The target is pyrimidine 5'-nucleotidase from leotiomyceta.

Target sequence: MESSGYRGHCQRPILFMDIDNCLYPRNKRVHDIMQDLIDKFFIKHLSLSAGDALMLHQKYYKEYGLAIEGLYRHHKIQPLEFNREVDDALPLDEILEPDPELRRLLERFDKDKVKMWLFTNAHITHGKRVIRLLGVEDCFEGITYCDYTAEELLCKPRPEMFEKAEREAGAPAADQCYFVGR

Starting minibinder: GNWFYIQPMADNMNPIPITIEELAEYDVLDYEVDPDLGAVMAVVADEDGDEVFSVYVPYEDDEEAAAILAAAEEAASDKPPNPVFLLFLKPR

This is the structural model for those sequences.
């Protein structure tokens, strides 16, 4: 069967890359500081002792995969309020700095051959802040993130989150999508 | 590590359960504990480095988790990029 359609453009495969503990190493202790901020959020907003806050945080993480899901379902805490006091409150300006070695590694990819796309369980304000502080924002064509303004929180590893990433990045097919790790 | 590894997204979404003994037979490119699943998650390459895929090793307690992490660290490899990675690089 012969197609008469135009075939002069090639859609590029997608390289998906996570942000936290990927663009910067775990030894920056961002996750440790985030855990402290989450526990403080539980103490402050639910009037809990430190011990009870830790227990409830761990319970919601175990039951839902995200502490904010439990906070939303059981305490009517709005995700943006949580994000403002946790992710956006991280002292990233003191921890992260422009990373020329990272930039050099990312620039090895041929952007004519592949589309570079961020794929994070964080909300957009955090994701953009990280890539700006690292000096690599212009290395990526877009970002798929957990939308804290949506009626339902959606994140990896739910299949719908991967479908969202494929759609937003304009993946030509599911088998043209790759994860890149460090 | 200074190296990037690349794997198909479908493989990342569908990690294969393996034993600690099987994990030791791979080149381990990345690993971490997933306490929600009760497993050590890993990204591994075969002996030739041609296939990169995701695996997990379940554990029931902290001693098992520690043993799996030690095995992963011993099997850890800082391998050069696989052939798919090379297709996406700029010339030279």
């Amino acid at each position: 069967m012969e197609s008469s359609g135009y075939r002069g453009h090639c859609q590029r495969p997608i390289l998906f890359m996570d942000i936290d503990n990927c663009l910067y190493p775990r030894n920056k202790r961002v996750h440790d500081i985030m855990q402290d901020l989450i526990d403080k959020f539980f103490i402050k907003h639910l009037s809990l002792s430190a011990g009870d806050a830790l227990m409830l945080h761990q319970k919601y993480y175990k039951e839902y995969g995200l502490a904010i899901e439990g906070l939303y379902r059981h305490h009517k805490i709005q995700p943006l309020e949580f994000n403002r006091e946790v992710d956006d409150a991280l002292p990233l300006d003191e921890i992260l700095e422009p990373d020329p070695e990272l930039r050099r590694l990312l620039e090895r990819f041929d952007k004519d051959k592949v589309k570079m796309w961020l794929f994070t369980n964080a909300h957009i304000t955090h994701g953009k802040r990280v890539i700006r502080l690292l000096g690599v924002e212009d290395c990526f064509e877009g970002i798929t993130y957990c939308d804290y303004t949506a009626e339902e929180l959606l994140c990896k590893p739910r299949p719908e989150m991967f479908e969202k990433a494929e759609r937003e990045a304009g993946a030509p097919a599911a088998d043209q999508c790759y994860f890149v790790g460090r | 590590g200074n190296w990037f590894y690349i794997q198909p997204m479908a493989d990342n979404m569908n990690p294969i359960p393996i034993t600690i003994e099987e994990l030791a037979e791979y080149d381990v490119l990345d690993y971490e504990v997933d306490p929600d699943l009760g497993a050590v998650m890993a990204v591994v390459a075969d002996e030739d480095g041609d296939e990169v895929f995701s695996v997990y090793v379940p554990y029931e307690d902290d001693e098992e988790a520690a043993a799996i992490l030690a095995a992963a660290e011993e099997a850890a490899s800082d391998k050069p990029p696989n052939p798919v990675f090379l297709l996406f690089l700029k010339p030279r």

All structures and binding outcomes here are computed, and remain estimates until tested by experiment.

Design 1 makes Phe4Leu and Asp36Ala in the starting binder, and predicted affinity rises. At loop position 4, leucine keeps the contacts with target Leu105, Val180 and Arg182 and trades Met17 for Cys22. Asp36 had no stable partner, while Ala36 grazes target Lys62. Binder Pro35 also settles against target Tyr61 and Lys62, and binder Met9 reaches target Phe119. Either change could be responsible, and both carry forward in the incumbent, the best design so far.

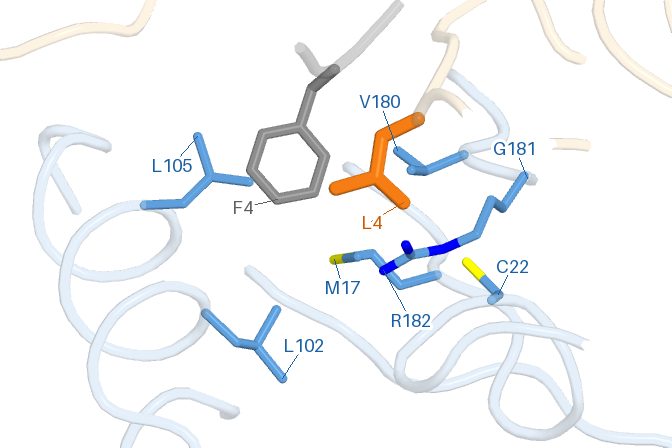
Phe4Leu, with the old side chain in gray, the new one in orange, and target residues including Met17, Cys22 and Leu105 in blue. In every panel, a dashed line is a polar contact in that particular model; the discussion ignores those that don't recur across predictions.

Design 2 tries Tyr5Thr with Lys90Arg, and predicted affinity falls steeply. In the incumbent, Tyr5 lies in the first strand, forming a backbone hydrogen bond with target Gly181 and resting against Arg182. Binder Lys90 hydrogen-bonds to the backbone of target Glu107 and Arg108. The variant cannot be placed reliably on the target, so its contacts cannot show which change does the harm.

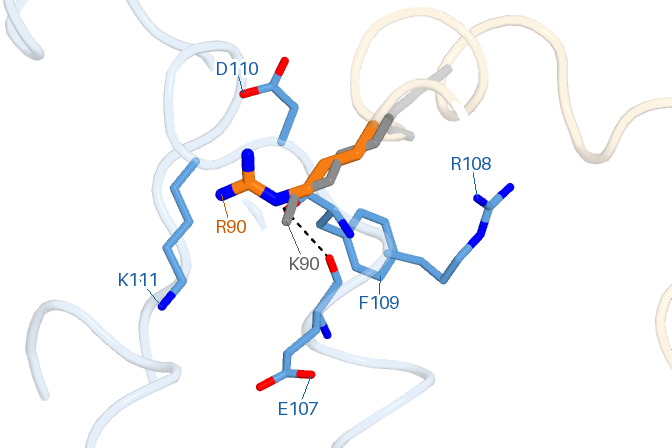
Lys90Arg beside target Glu107, Arg108, Phe109 and Asp110.

With Gln7Asn alone, design 3 shows a large fall in predicted affinity. Binder Gln7 pairs its backbone with that of target Phe179, and the variant yields no dependable binding pose. Asparagine has the same backbone groups but generally favors strands less, so it may unsettle this pairing.

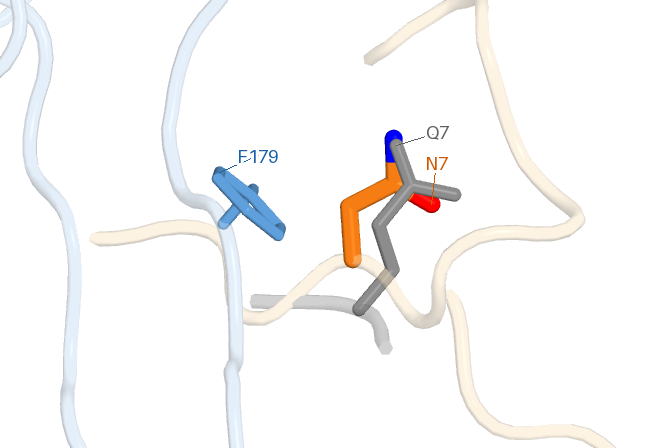
Gln7Asn next to target Phe179.

Design 4 combines Leu4Phe and Ile6Val. Predicted affinity rises. The restored ring reaches target Met17 while keeping Cys22 and leucine's other partners. In the strand, Val6 stays on target Tyr178 but gives up Leu15 and Val180, and elsewhere binder Asp30 gains a salt bridge to target Arg26. A larger residue at position 4 may fit well beside a smaller one at position 6, although neither is tested alone. This becomes the incumbent.

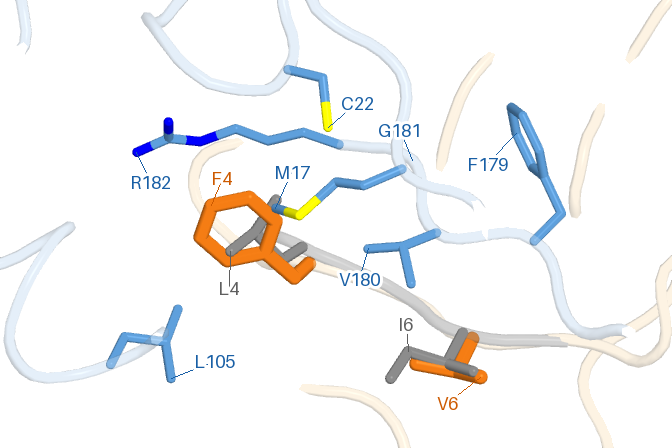
Leu4Phe and Ile6Val among target Met17, Cys22, Leu105 and Val180.

Tyr5Val, the only change in design 5, sends predicted affinity sharply down. No trustworthy pose remains to compare with tyrosine's contacts at target Gly181 and Arg182. Valine suits strands well, which suggests that strand preference is not enough here and that the broad tyrosine side chain matters.

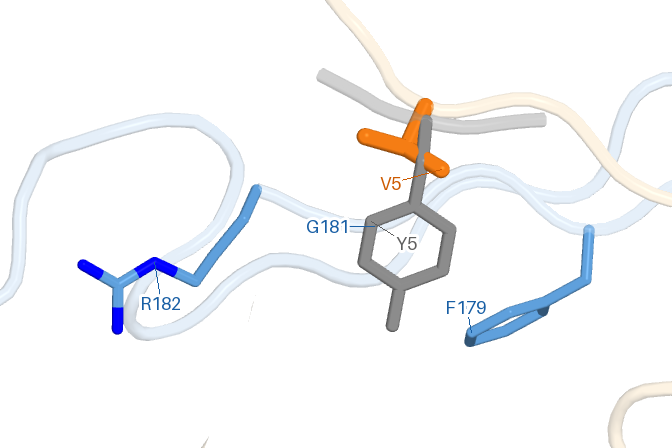
Tyr5Val near target Phe179, Gly181 and Arg182.

Design 6 introduces Trp3Tyr, and predicted affinity rises. Both rings, in the loop before the first strand, only brush target Gly181 and Arg182. Elsewhere, binder Val6 picks up target Val180 and binder Asp30 meets target Arg182. The smaller ring may let other residues seat better, since its own contacts do not explain the gain. Tyr3 joins the incumbent.

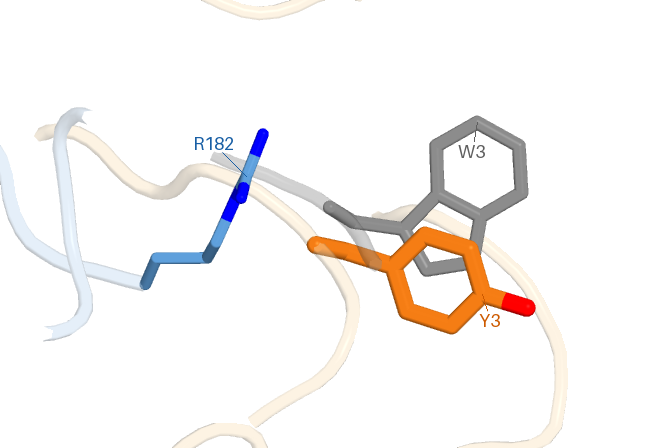
Trp3Tyr alongside target Arg182.

Design 7 pairs Met9Trp with Phe85Ile, and predicted affinity falls far below the incumbent's. Met9, in the binder's first helix, sits among target Phe16, Phe119, Phe162, Tyr178 and Phe179. Tryptophan keeps most of these and adds a hydrogen bond to target Glu166, but loses Phe179. In the binder's fourth helix, Phe85 lies against target Leu105 and Phe109, whereas Ile85 finds no lasting contact. The cost could come from that lost packing, from replacing flexible methionine with a bulky ring, or from both.

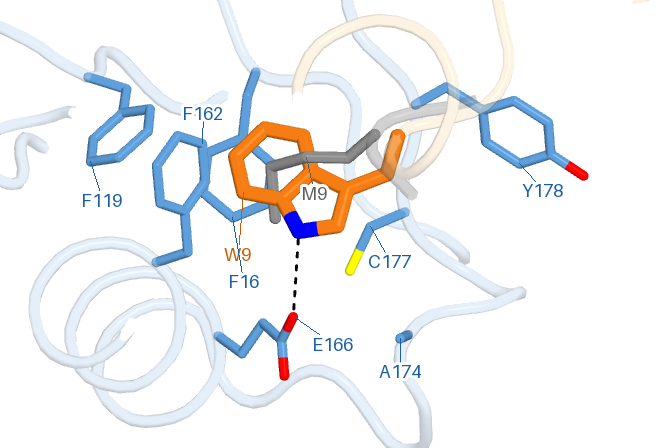
Met9Trp amid target Phe16, Phe119, Phe162 and Glu166.

Pro35Gln and Phe88Lys make up design 8, where predicted affinity drops heavily. At loop position 35, glutamine retains target Tyr61 but loses Lys62. Phe88, in the binder's fourth helix, nestles among target Pro13, Phe109, Val114 and Tyr178 and makes a backbone hydrogen bond to Asp110. Lys88 holds none of these, and neighboring binder Leu89 and Lys90 also shed contacts. A charge probably suits this nonpolar patch poorly, though Gln35 may share the blame.

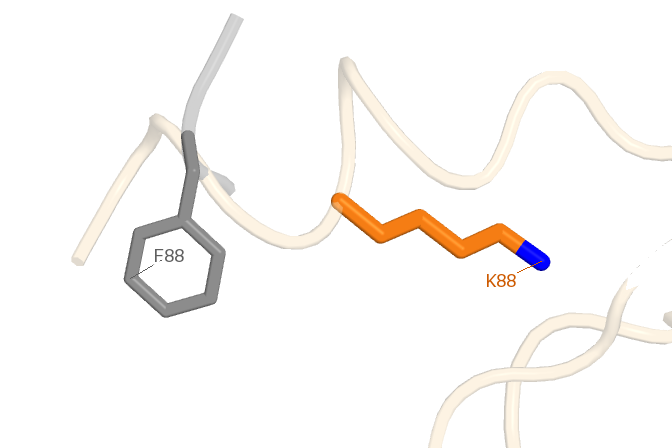
Phe88Lys, with the old binder overlaid on the new pose and no target residue near enough to draw.

In design 9, Val33Tyr and Leu89Asp lower predicted affinity. Tyr33, in the binder's second strand, leans on target Tyr61, which valine only skims. Binder Leu89, however, lies along target Arg108 and Phe109, while Asp89 makes just glancing contact with Arg108 and Lys113. Nonpolar packing may be worth more at this loop position than a negative charge near those basic residues.

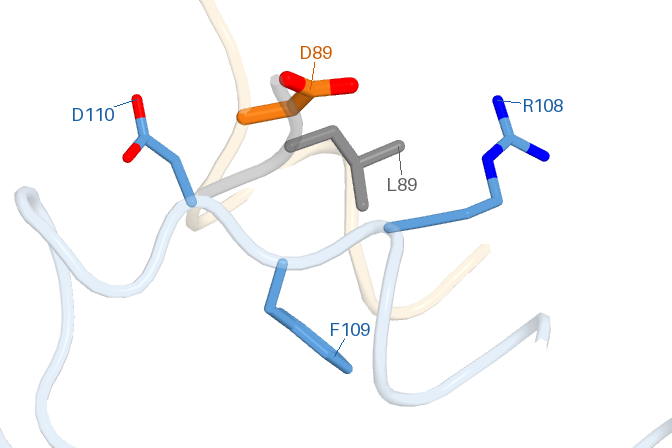
Leu89Asp by target Arg108, Phe109 and Asp110.

Design 10 carries Phe4Val and Gln7Met. Predicted affinity falls by a wide margin. Binder Val4 touches target Leu105 and Val180 but lacks the ring's contacts with Met17, Cys22 and Arg182. Binder Met7 preserves the backbone bond to target Phe179 and adds packing against it. An underfilled site at position 4 is a plausible cause, though the two effects cannot be separated.

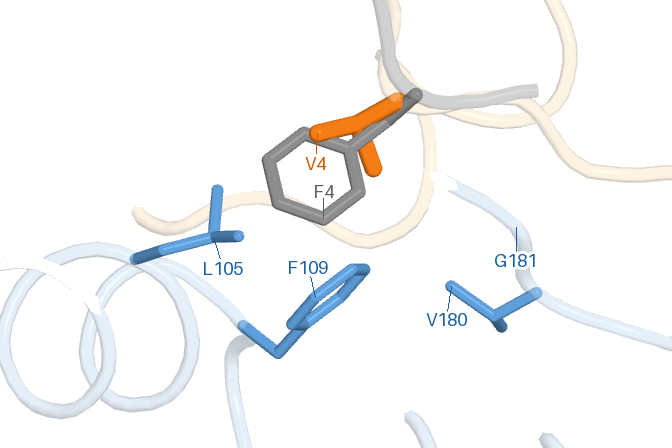
Phe4Val near target Leu105, Phe109 and Val180, with the old binder superimposed on the new pose.

Design 11 brings in Asn12Ala and Val84Leu, and predicted affinity climbs. In the binder's first helix, Ala12 largely gives up asparagine's contact with target Phe179. In the fourth helix, Leu84 reaches target Tyr178, where valine had no consistent partner. The longer nonpolar side chain may account for the gain, but alanine's preference for helices could also help. Both changes enter the incumbent, even though binder Arg92 now lies near the like charge of target Arg108.

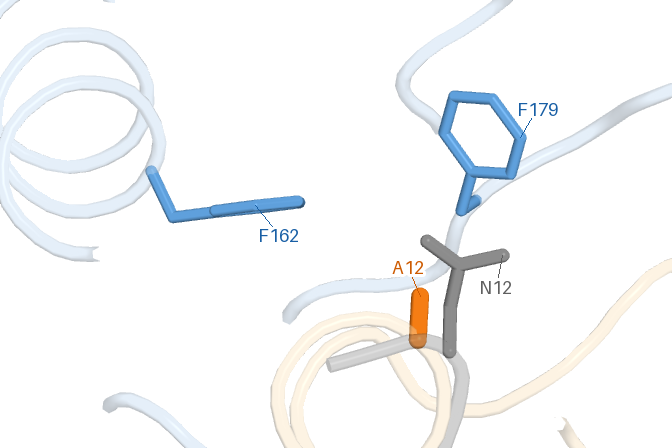
Asn12Ala with target Phe162 and Phe179.

Leu84Phe and Arg92Tyr follow in design 12, and predicted affinity falls. Binder Phe84 meets target Tyr178 just as leucine does. At the binder's C terminus, Tyr92 replaces the like-charge pairing with a hydrogen bond to target Arg108. That looks favorable, so the contacts leave the fall unexplained.

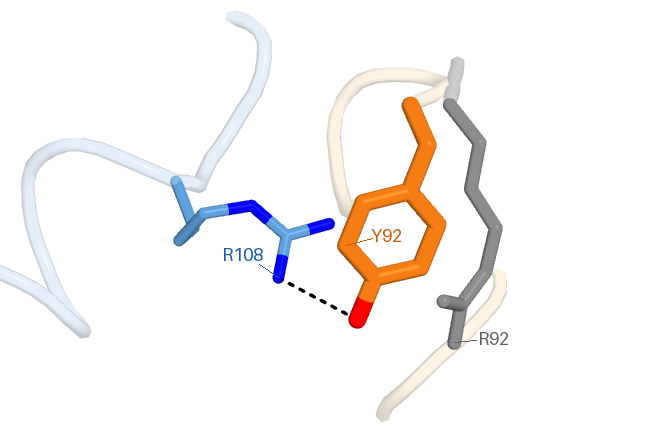
Arg92Tyr beside target Arg108.

Design 13 tests Phe4Tyr with Met9Leu, and predicted affinity declines. Binder Tyr4 keeps phenylalanine's packing and adds hydrogen bonds to target Arg182 and the Cys22 backbone. Binder Leu9 loses target Phe119 and Tyr178 while gaining Phe179. Branched leucine may fit the aromatic pocket less well, or the new bonds may not repay the cost of taking a hydroxyl out of water.

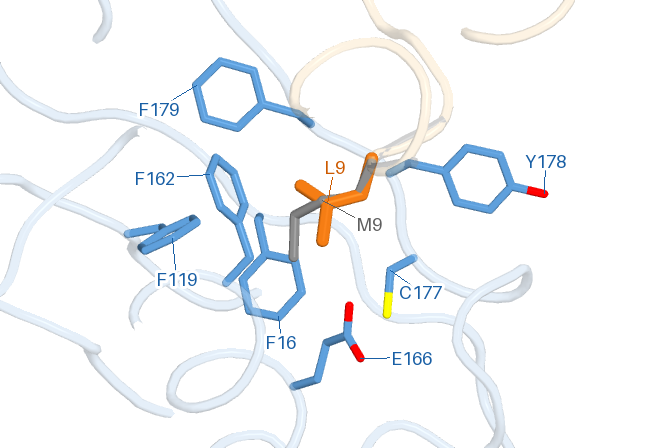
Met9Leu among target Phe16, Phe119, Phe162 and Tyr178.

With Phe4Leu and Met13Ile in design 14, predicted affinity falls. Binder Leu4 loses target Met17 and Cys22, while Ile13, in the binder's first helix, keeps methionine's contact with target Phe162. Reduced packing at position 4 may be the cause. Leucine was part of a gain in design 1, however, so its effect may depend on context or have been outweighed there by Asp36Ala.

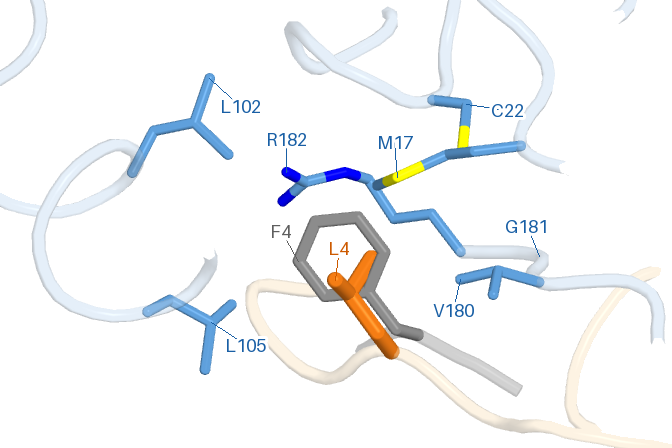
Phe4Leu with target Met17, Cys22, Leu105 and Arg182.

Design 15 makes the single change Tyr5Asp, which lowers predicted affinity. Binder Asp5 loses the backbone bond to target Gly181 and the packing on Gly181 and Arg182, and only grazes Phe179 and Val180. Binder Phe4 shifts from target Cys22 and Arg182 toward Leu106 and Phe109. As with valine, removing the tyrosine appears to disturb how this strand sits.

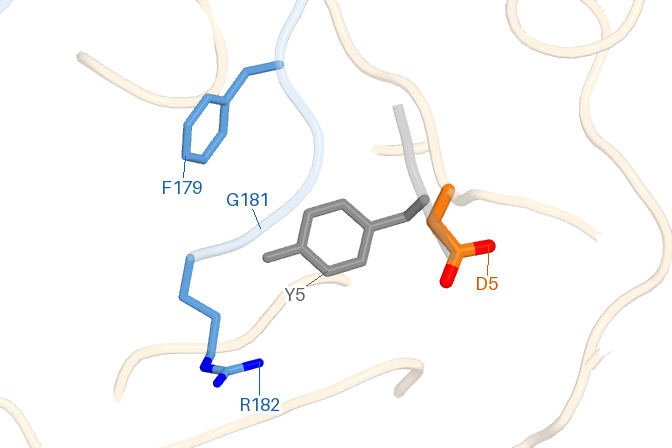
Tyr5Asp near target Phe179, Gly181 and Arg182.

Design 11 is the best of the series, differing from the start by Trp3Tyr, Ile6Val, Asn12Ala, Asp36Ala and Val84Leu. Its predicted affinity is far above that of the starting binder, and its interface is modelled with confidence.

Final sequence: GNYFYVQPMADAMNPIPITIEELAEYDVLDYEVDPALGAVMAVVADEDGDEVFSVYVPYEDDEEAAAILAAAEEAASDKPPNPLFLLFLKPR

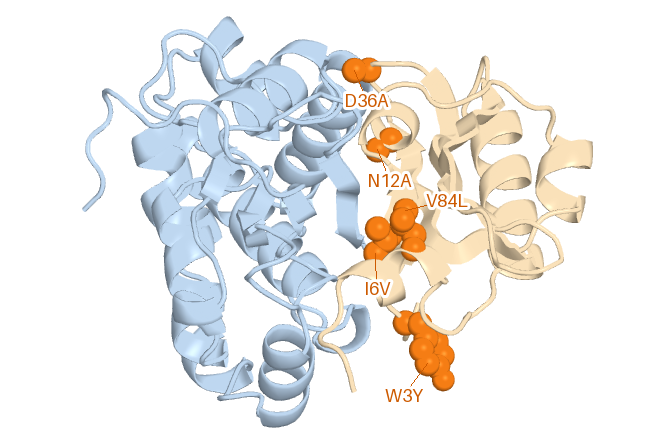
The whole final complex, with the target in pale blue, the binder in pale orange, and side chains that differ from the start as orange spheres.

The predictions favor a binder whose backbone at positions 5, 7 and 9 pairs with target Gly181, Phe179 and Cys177. Single changes support tyrosine at 5, glutamine over asparagine at 7, and tyrosine over tryptophan at 3. Paired changes point, less firmly, to phenylalanine at 4 beside valine at 6, and to flexible methionine at 9 for the target's aromatic pocket.

They also favor a nonpolar face of binder Leu84, Phe85, Phe88 and Leu89 over the target surface around Leu105, Phe109 and Tyr178, with binder Lys90 bonding to the backbone of target Arg108. They argue against short side chains at 5 and, with the uncertainty of paired changes, against valine at 4, isoleucine at 85 and charges at 88 or 89. Extra hydrogen bonds are a poor guide, since the designs that add them at positions 4, 9 and 92 all fall in predicted affinity.